# Redesigning a Minibinder for an Atos-like Domain, Change by Change

The target is an Atos-like conserved domain-containing protein from Fungi incertae sedis.

Target sequence: MPSKPIVFHCQIGVLGCGDCRPSLKCPPHLSIVFPALFYELKEDEHPTPYVGTVDLTDIPDRPAGYRLPPKGQLQIVIKNPNKTAVKLFLIPYDVSDMPRNTKTFLRQKSYVEDHGRNHLRYAIHVQICRHEKRIYLYNQVRVVFANRVATLNEKLKVMCEGPKAPVYVPLSKAEK

Starting 64-residue minibinder: DIIKELKKLLKILRKKLKKKQKNGEVDDLEIQFVENVINILKKNGKEKENYDFIKQIVKIMLSQ

This is the structural model for those sequences.
Amino acid sequence: MPSKPIVFHCQIGVLGCGDCRPSLKCPPHLSIVFPALFYELKEDEHPTPYVGTVDLTDIPDRPAGYRLPPKGQLQIVIKNPNKTAVKLFLIPYDVSDMPRNTKTFLRQKSYVEDHGRNHLRYAIHVQICRHEKRIYLYNQVRVVFANRVATLNEKLKVMCEGPKAPVYVPLSKAEK
Amino acid sequence: DIIKELKKLLKILRKKLKKKQKNGEVDDLEIQFVENVINILKKNGKEKENYDFIKQIVKIMLSQ
């Protein structure tokens, strides 16, 4: 059964690579609060990691989302309510070949192995679009994260999932 | 001076990551982050945008 939502903090920044505009080499970061919850399973099972959605559609002065250089590395920090960092995501991307009026996504996942089973511990799904000349992190960021220290016997398997090159699809009518 | 402090922290972090790399504990994404910041500081040593956030990230990496 789902827990009560807890409010976490998300900070989003980017470092531009290559021949990008000077203003996009190290632009200001965003800070956004978002609710996340976990599911309490039967009493003999571990609860799931927190799952949350960071809404990028209502950021003051940024109606299109968070502007990105064509190539770079995203930094996304999740903080608990007392503002202690619980996860740093580092997400390299290269959408320098992105056609106008298209979208794509990036995804990372990390698992922990426990008694022969893989349990998802961290995941992030980000959405990128290009309208005319500008590229944005937009719509929402979906995150999965643990809010506790790993036990001594936990092994973390990091599995990066997603295409080696972006797959671009046209923006929908509503997104245009 | 935020740039001077950041350069000091990056030197420490780079040393830590090189030691991890020698031990086969490679984390290419963190090395890439450090190299990206160093390159930005060389080209835009006077630019102050988002350096407080970059310092925060460096401190997170140092605490791991």
């Amino acid at each position: 059964m789902p827990s009560k939502p807890i409010v976490f903090h998300c900070q989003i920044g980017v470092l531009g690579c290559g021949d990008c505009r000077p203003s996009l080499k190290c632009p200001p970061h965003l800070s956004i609060v978002f609710p996340a919850l976990f599911y309490e399973l039967k009493e003999d099972e571990h609860p799931t990691p927190y799952v949350g959605t960071v809404d990028l559609t209502d950021i003051p002065d940024r109606p299109a989302g968070y502007r990105l250089p064509p190539k770079g590395q995203l930094q996304i920090v999740i903080k608990n309510p007392n503002k202690t960092a619980v996860k740093l995501f580092l997400i390299p991307y290269d959408v320098s070949d992105m056609p106008r009026n298209t979208k794509t996504f990036l995804r990372q996942k990390s698992y922990v192995e426990d008694h022969g089973r893989n349990h998802l511990r961290y995941a992030i799904h980000v959405q990128i679009c290009r309208h005319e000349k500008r590229i944005y992190l937009y719509n929402q960021v979906r995150v999965v994260f643990a809010n506790r220290v790993a036990t001594l016997n936990e092994k973390l398997k990091v599995m990066c999932e997603g295409p080696k090159a972006p797959v671009y699809v046209p923006l929908s009518k509503a997104e245009k | 001076d935020i740039i001077k402090e950041l350069k000091k922290l990056l030197k420490i972090l780079r040393k830590k990551l090189k030691k991890k790399q020698k031990n086969g504990e490679v984390d290419d994404l963190e090395i890439q982050f450090v190299e990206n910041v160093i390159n930005i500081l060389k080209k835009n040593g006077k630019e102050k945008e988002n350096y407080d956030f970059i310092k925060q990230i460096v401190k997170i990496m140092l605490s791991q």

The structures and the binding outcomes below are all computed from modelled complexes; none of them has been measured.

## Round 1: Q32S and F33N

Both changes sit side by side on the binder's helix 2. In the starting design, Gln32 hydrogen-bonds to the target's Gln73, while Phe33 rests against the target's Leu15 and Gln75.

Together the changes are predicted to diminish binding by a large margin, so the starting design remains the incumbent. Ser32 has no lasting contact with the target, and Asn33 touches only Gln73. The likely reason is that a small polar side chain cannot replace the broad, greasy face of Phe33 beside Leu15, though the pair was not tested separately.

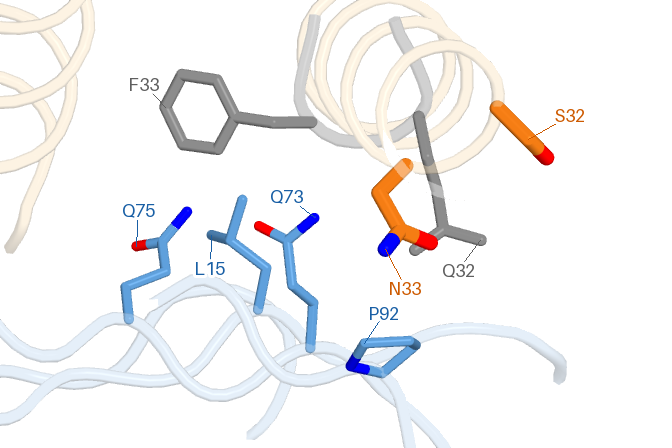
Close-up of Q32S and F33N, with the old side chains in gray, the new ones in orange, and the target's Leu15, Gln73, Gln75 and Pro92 in blue. The close-ups each come from a single predicted structure, whose polar contacts are dashed; the discussion ignores those that don't recur across predictions.

## Round 2: Q32I, E47P and F53D

Gln32 is changed again, this time to isoleucine. Glu47 lies in the loop before helix 3 and has no steady contact with the target. Phe53, on helix 3, lies against the target's Gln11, Gly13, His29 and Val77.

The trio scores far below the incumbent in the predictions, and none of it is kept. Ile32 only grazes Gln73, and Pro47 still touches nothing steadily. Asp53 keeps His29 alone, with its side chain hydrogen-bonding to that residue's backbone. A plausible reason is that a short, charged side chain gives up most of what the aromatic ring covered.

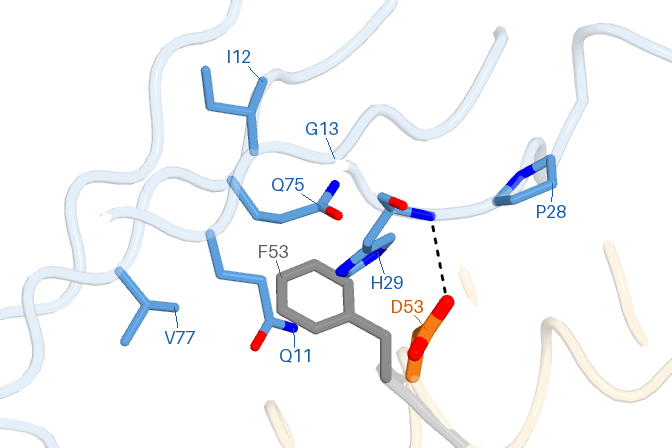
Close-up of F53D with the target's Gln11, Ile12, Gly13, Pro28, His29, Gln75 and Val77.

## Round 3: V37Y and N50A

Val37, on helix 2, makes only slight contact with the target's Leu15. Asn50, near the start of helix 3, touches the target's Cys26, Pro27 and Pro28, and its side chain hydrogen-bonds to the backbone of Pro27.

This pair is computed to be strongly unfavorable, and the incumbent stands. The model finds no dependable placement for the variant, so there are no new contacts to interpret. Alanine cannot make Asn50's side-chain hydrogen bond, which may contribute, but the bulkier Tyr37 could equally be at fault.

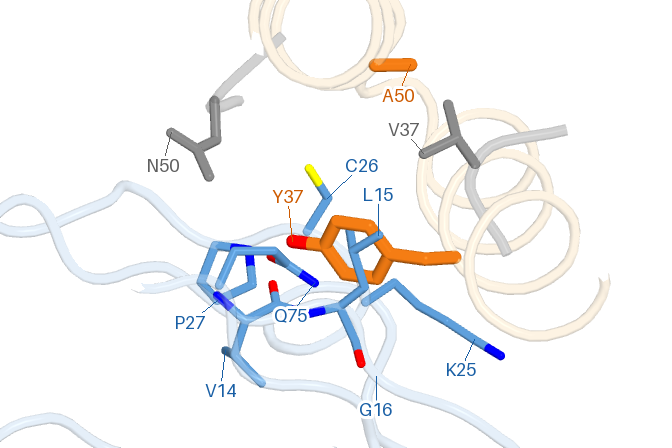
Close-up of V37Y and N50A, the variant laid onto the earlier design's pose, with the target's Val14, Leu15, Gly16, Lys25, Cys26, Pro27 and Gln75.

## Round 4: F33L, E49V and I57V

Here Phe33, which touches the target's Leu15 and Gln75, becomes leucine. On helix 3, Glu49 has no steady contact, and Ile57 sits against the target's Gln75 and Leu88.

Predicted affinity falls sharply, and the incumbent is unchanged. Leu33 touches Gln75 and Leu90 but no longer Leu15. Val57 keeps Leu88 and loses Gln75, while Val49 gains Cys26. Elsewhere, Gln32 loses its hydrogen bond to Gln73. Two of the three changes trim hydrophobic side chains, and the lost bulk is a reasonable suspect.

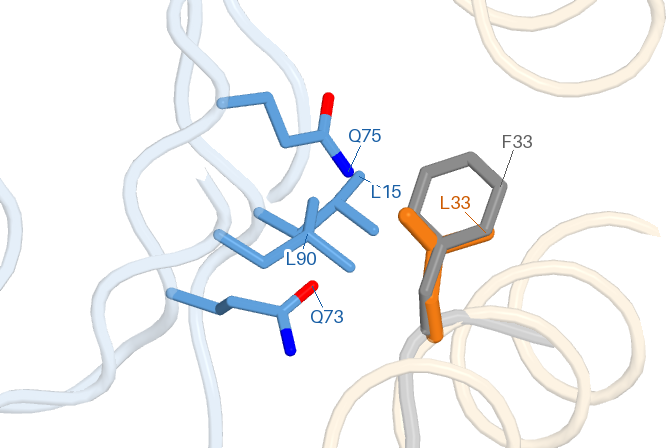
Close-up of F33L with the target's Leu15, Gln73, Gln75 and Leu90.

## Round 5: D27N, N36L and L41I

Asp27, in the loop before helix 2, and Leu41, on helix 2, have no steady contact with the target. Asn36, also on helix 2, lightly brushes the target's Leu15, Cys17 and Gln73.

The set is predicted to be beneficial, so all three changes are carried forward into a new incumbent. Leu36 now sits firmly against Leu15 and Cys17, whereas Asn27 and Ile41 still make no steady contact. A hydrophobic side chain plausibly suits Leu15 better than a polar one, but the gain belongs to the set as tested.

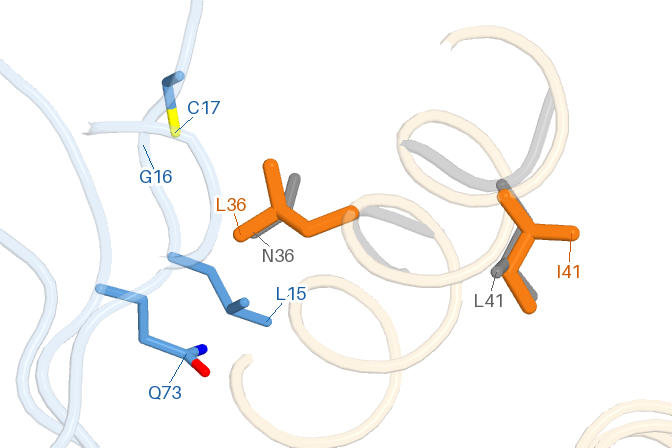
Close-up of N36L and L41I with the target's Leu15, Gly16, Cys17 and Gln73.

## Round 6: N50K, K55I and Q56M

All three changes fall on helix 3. In the new incumbent, Asn50 touches the target's Cys26, and its side chain hydrogen-bonds to that residue's backbone. Lys55 makes no steady contact, and Gln56 hydrogen-bonds to the target's Lys79.

The combination is predicted to be neutral, and the incumbent is kept. Lys50 still touches Cys26 but without the hydrogen bond, and Ile55 remains uninvolved. Met56 exchanges its predecessor's hydrogen bond for contact with Gln11, Val77 and Lys79. Those new contacts may offset the lost polar ones.

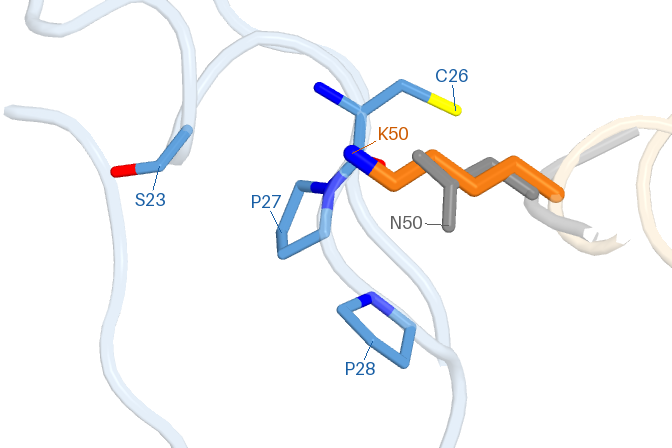
Close-up of N50K with the target's Ser23, Cys26, Pro27 and Pro28.

## Round 7: E30Q, F33V and F53L

Glu30, on helix 2, only skims the target's Leu90. Phe33 touches Leu15 and Gln75, and Phe53 lies against Gln11, Ile12, Gly13, His29 and Val77, all on the target.

Modelled binding drops steeply, leaving the incumbent in place. The binder adopts a different pose, in which Leu53 meets Gln73, Leu90 and Pro92, and its backbone hydrogen-bonds to Gln73. Val33 touches Gln75 and Leu88, and Gln30 reaches Cys26. Losing two aromatic rings at once may leave too little to hold the original placement.

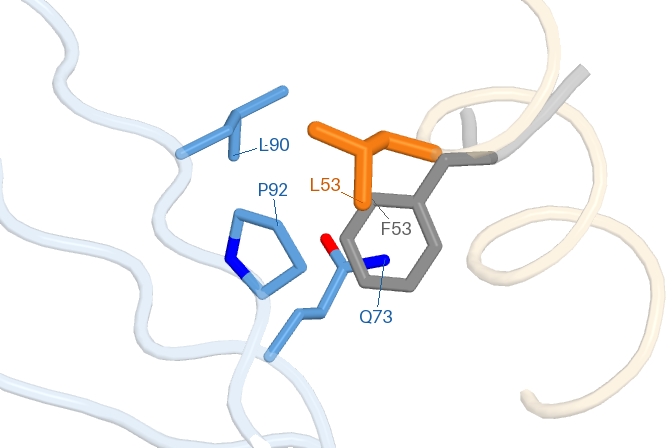
Close-up of F53L, the old binder laid onto the new pose, with the target's Gln73, Leu90 and Pro92.

## Round 8: I40E and I60F

Ile40, on helix 2, touches the target's Leu15, Lys25 and Cys26. Ile60, toward the end of helix 3, touches the target's Val77, Ala85 and Leu88.

The pair is computed to be favorable, and both changes join the incumbent. Glu40 retains only Cys26, while Phe60 spans Ala85, Val86, Lys87 and Leu88. Asn50's side chain also hydrogen-bonds to the backbones of Pro27 and His29. The larger ring of Phe60 probably helps by covering more of the target, although the pair was not split.

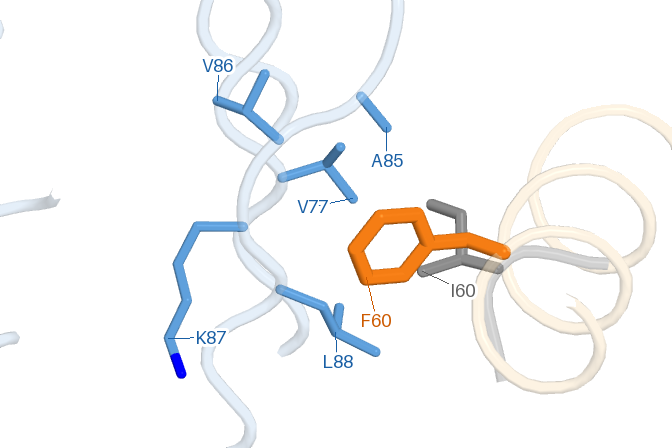
Close-up of I60F with the target's Val77, Ala85, Val86, Lys87 and Leu88.

## Round 9: N50L and M61V

In the updated incumbent, Asn50 touches the target's Cys26, Pro27 and Pro28, and its side chain hydrogen-bonds to His29 and to the backbones of Pro27 and His29. Met61, on the same helix, touches the target's Leu88 and Leu90.

Both changes together are predicted to be highly deleterious, so neither is adopted. The variant has no reliable modelled pose. Leucine's side chain cannot hydrogen-bond as asparagine's does, which may matter here, but Val61 is also shorter than the methionine it replaces.

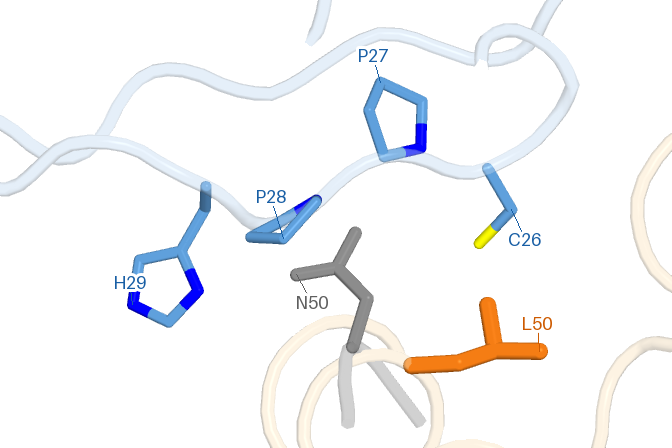
Close-up of N50L, the variant laid onto the earlier design's pose, with the target's Cys26, Pro27, Pro28 and His29.

## Round 10: F33N and F60T

Asparagine returns at position 33, where Phe33 touches the target's Leu15 and Gln75. The recently added Phe60, which covers Ala85, Val86, Lys87 and Leu88, becomes threonine.

The variant scores below the incumbent in the predictions, and the incumbent stays. The pose shifts. Asn33 hydrogen-bonds to Gln73 through both its side chain and its backbone, and its side chain also bonds to the backbone of Leu90. Thr60 keeps only Leu88. The new hydrogen bonds apparently do not repay the loss of two aromatic side chains.

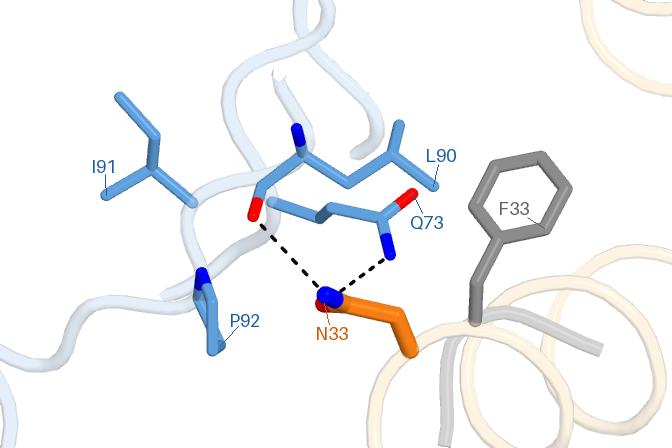
Close-up of F33N, the old binder laid onto the new pose, with the target's Gln73, Leu90, Ile91 and Pro92.

## Round 11: N50K and F53W

Asn50 has its contacts and hydrogen bonds along the target's Cys26 to His29 stretch. Phe53 touches the target's Gln11, Gly13, His29 and Val77.

This combination is predicted to diminish binding greatly, and the incumbent holds. Lys50 keeps only Cys26, yet Trp53 touches the same four residues as Phe53 did. Lysine at position 50 was part of a neutral set earlier, so the contacts do not clearly explain the size of this drop.

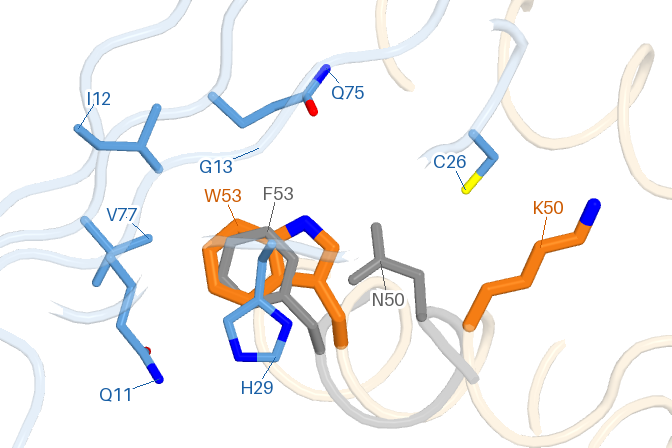
Close-up of N50K and F53W with the target's Gln11, Ile12, Gly13, Cys26, His29, Gln75 and Val77.

## Round 12: L29A, F53I and F60M

Leu29, at the start of the helix 2 contacts, touches the target's Leu90 and Pro92, and its backbone hydrogen-bonds to Gln73. Phe53 covers Gln11, Gly13, His29 and Val77, and Phe60 covers Ala85, Val86, Lys87 and Leu88.

Predicted affinity falls by a wide margin, and no change is retained. Ala29 keeps the backbone hydrogen bond and Pro92 but loses Leu90. Ile53 holds only Gln11 and His29, and Met60 misses Val86. The pose also shifts. Reduced hydrophobic and aromatic coverage is the likely thread, spread over three positions.

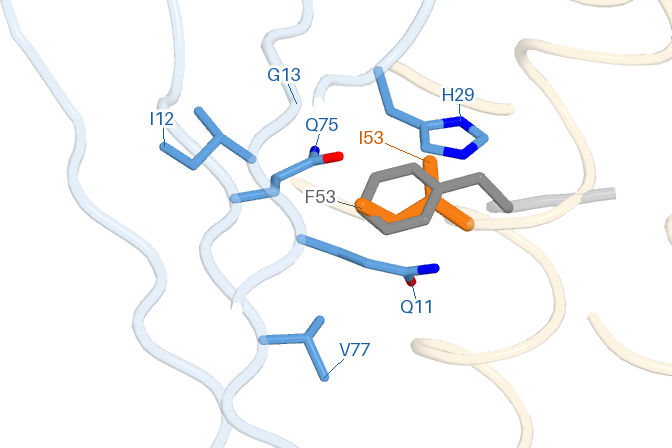
Close-up of F53I with the target's Gln11, Ile12, Gly13, His29, Gln75 and Val77.

## Round 13: E30D, F33M and F53N

Glu30 now touches the target's Leu90. Phe33 still meets Leu15 and Gln75, and Phe53 still meets Gln11, Gly13, His29 and Val77.

The three changes are computed to be heavily unfavorable, and the incumbent remains. The model cannot place this variant with confidence, which leaves its contacts unknown. Replacing both aromatic residues, one of them with a polar side chain, is a likely source of trouble, but the round cannot apportion it.

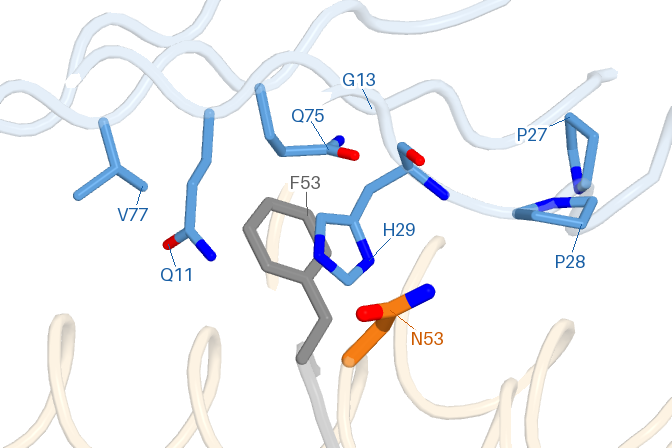
Close-up of F53N, the variant laid onto the earlier design's pose, with the target's Gln11, Gly13, Pro27, Pro28, His29, Gln75 and Val77.

## Round 14: F33V, K43E and F53V

Valine replaces both Phe33 and Phe53, whose contacts are as before. Lys43, on helix 2, sits near the target's Lys25, a pairing of like charges that glutamate would turn into opposite ones.

The set scores far below the incumbent by prediction and is not carried forward. Again no trustworthy pose emerges. Any benefit from reversing the charge at position 43 is not visible here, perhaps because two aromatic rings are lost alongside it.

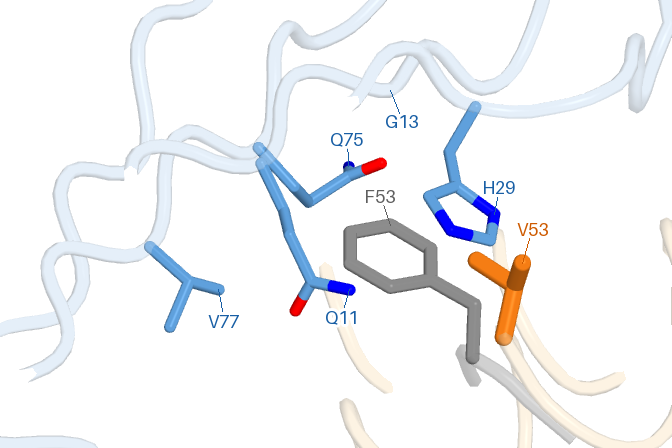
Close-up of F53V, the variant laid onto the earlier design's pose, with the target's Gln11, Gly13, His29, Gln75 and Val77.

## Round 15: L36F and I57P

Leu36 sits against the target's Leu15 and Cys17. Ile57, within helix 3, touches the target's Gln75, Val77 and Leu88.

Together these changes are predicted to be severely deleterious, and the incumbent is untouched. The binder's placement becomes uncertain, so its new contacts cannot be read. Proline tends to break helices, making I57P the more obvious suspect, but L36F is not cleared.

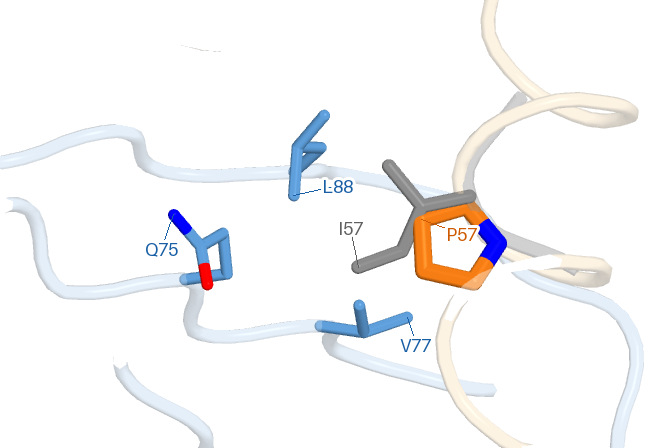
Close-up of I57P, the variant laid onto the earlier design's pose, with the target's Gln75, Val77 and Leu88.

## Round 16: Q32Y and F53Y

Gln32 hydrogen-bonds to the target's Gln73, and Phe53 touches Gln11, Gly13, His29 and Val77. Both become tyrosine.

The pair is predicted to diminish binding, and the incumbent survives. Tyr53 keeps all four of the old contacts, and its side chain adds hydrogen bonds to the backbones of Gln11 and Gln75. Tyr32 touches Gln73 and Pro92 but loses the hydrogen bond, while Glu30 and Met61 both lose Leu90. The losses away from position 53 may outweigh its gains.

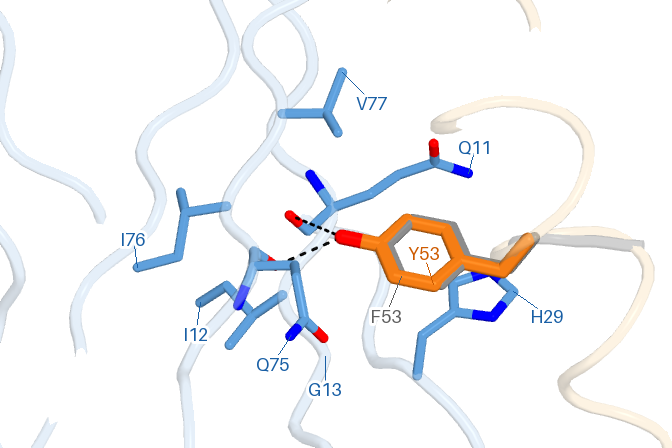
Close-up of F53Y with the target's Gln11, Ile12, Gly13, His29, Gln75, Ile76 and Val77.

## Round 17: N50K, F53W and Q56L

Two changes from Round 11 return with a third. Asn50 and Phe53 have the contacts described there, and Gln56 hydrogen-bonds to the target's Lys79.

Modelled affinity is again much lower, and the incumbent stays. Lys50 touches only Cys26. Trp53 meets Gln11, Gly13, His29 and Gln75, missing Val77. Leu56 still touches Lys79 but cannot hydrogen-bond to it through its side chain. Adding Q56L therefore does not rescue the earlier pair.

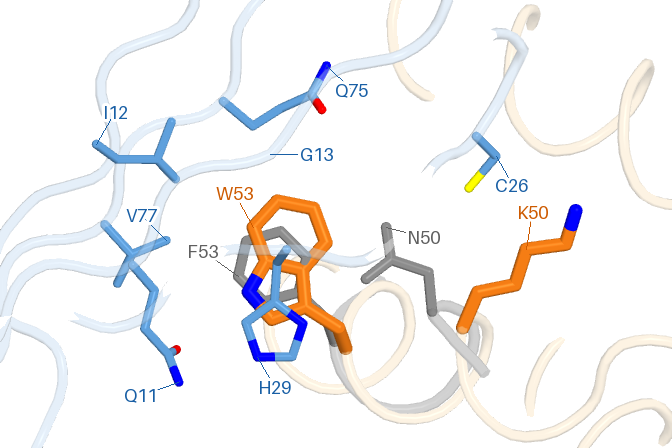
Close-up of N50K and F53W with the target's Gln11, Ile12, Gly13, Cys26, His29, Gln75 and Val77.

## Round 18: L29F and F53E

Leu29 touches the target's Leu90 and Pro92, with its backbone bonded to Gln73. Phe53 has its usual four contacts.

The changes are predicted to be strongly deleterious, so the incumbent is kept. No confident placement is available to show what the new residues touch. A charged glutamate is a poor substitute for an aromatic ring, which may explain part of the loss, while the effect of the larger Phe29 is unresolved.

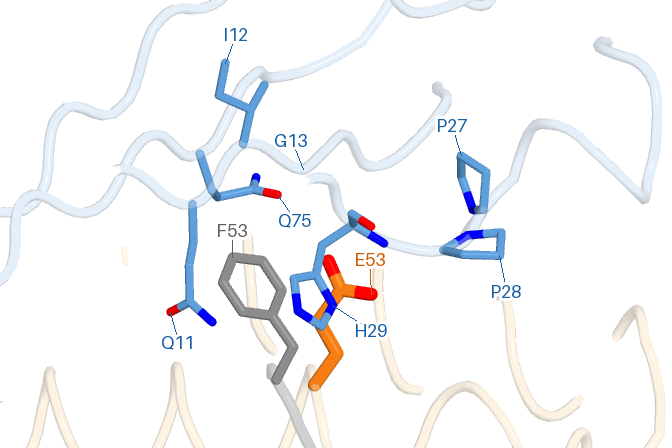
Close-up of F53E, the variant laid onto the earlier design's pose, with the target's Gln11, Ile12, Gly13, Pro27, Pro28, His29 and Gln75.

## The best design

The best design by prediction is the incumbent set in Round 8. It combines D27N, N36L and L41I with I40E and I60F, and is predicted to bind better than the starting design.

Final sequence: DIIKELKKLLKILRKKLKKKQKNGEVNDLEIQFVELVINEIKKNGKEKENYDFIKQIVKFMLSQ

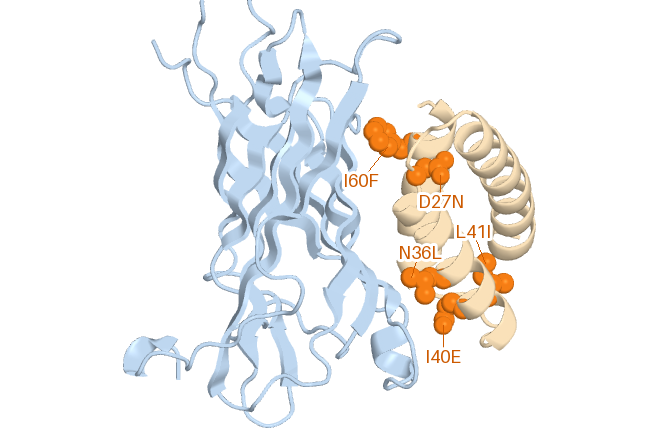
The whole final complex, with the target in pale blue, the binder in pale orange, and the side chains that differ from the start shown as orange spheres.

## What this target wants from a binder

The predictions favor aromatic side chains at three binder positions. Phe33 covers the target's Leu15 and Gln75, Phe53 covers Gln11, Gly13, His29 and Val77, and Phe60 covers Ala85 through Leu88. Every set that replaced Phe33 or Phe53 did worse, whether the newcomer was smaller, polar or charged. Even tryptophan and tyrosine at 53 came in losing sets, so aromaticity alone is no guarantee. These changes always had company, so their individual costs remain unknown.

Around them, hydrophobic residues look suitable: Leu29 near Leu90 and Pro92, Leu36 near Leu15 and Cys17, Ile57 near Gln75, Val77 and Leu88, and Met61 near Leu88 and Leu90. Proline at 57 is best avoided, since it sits within a helix.

Polar side chains have their places too. Gln32 bonds to Gln73, and every set replacing it did worse. Asn50 bonds along Pro27 and His29; alanine and leucine there came in losing sets, while lysine had mixed results. Gln56 bonds to Lys79 but appears more negotiable, as methionine there was part of a neutral set. Glu40 arrived in a winning pair, though its own share is unclear.

The predictions therefore favor keeping the aromatic residues and the hydrogen-bonding Gln32 and Asn50, and testing changes singly wherever these rounds leave the cause open.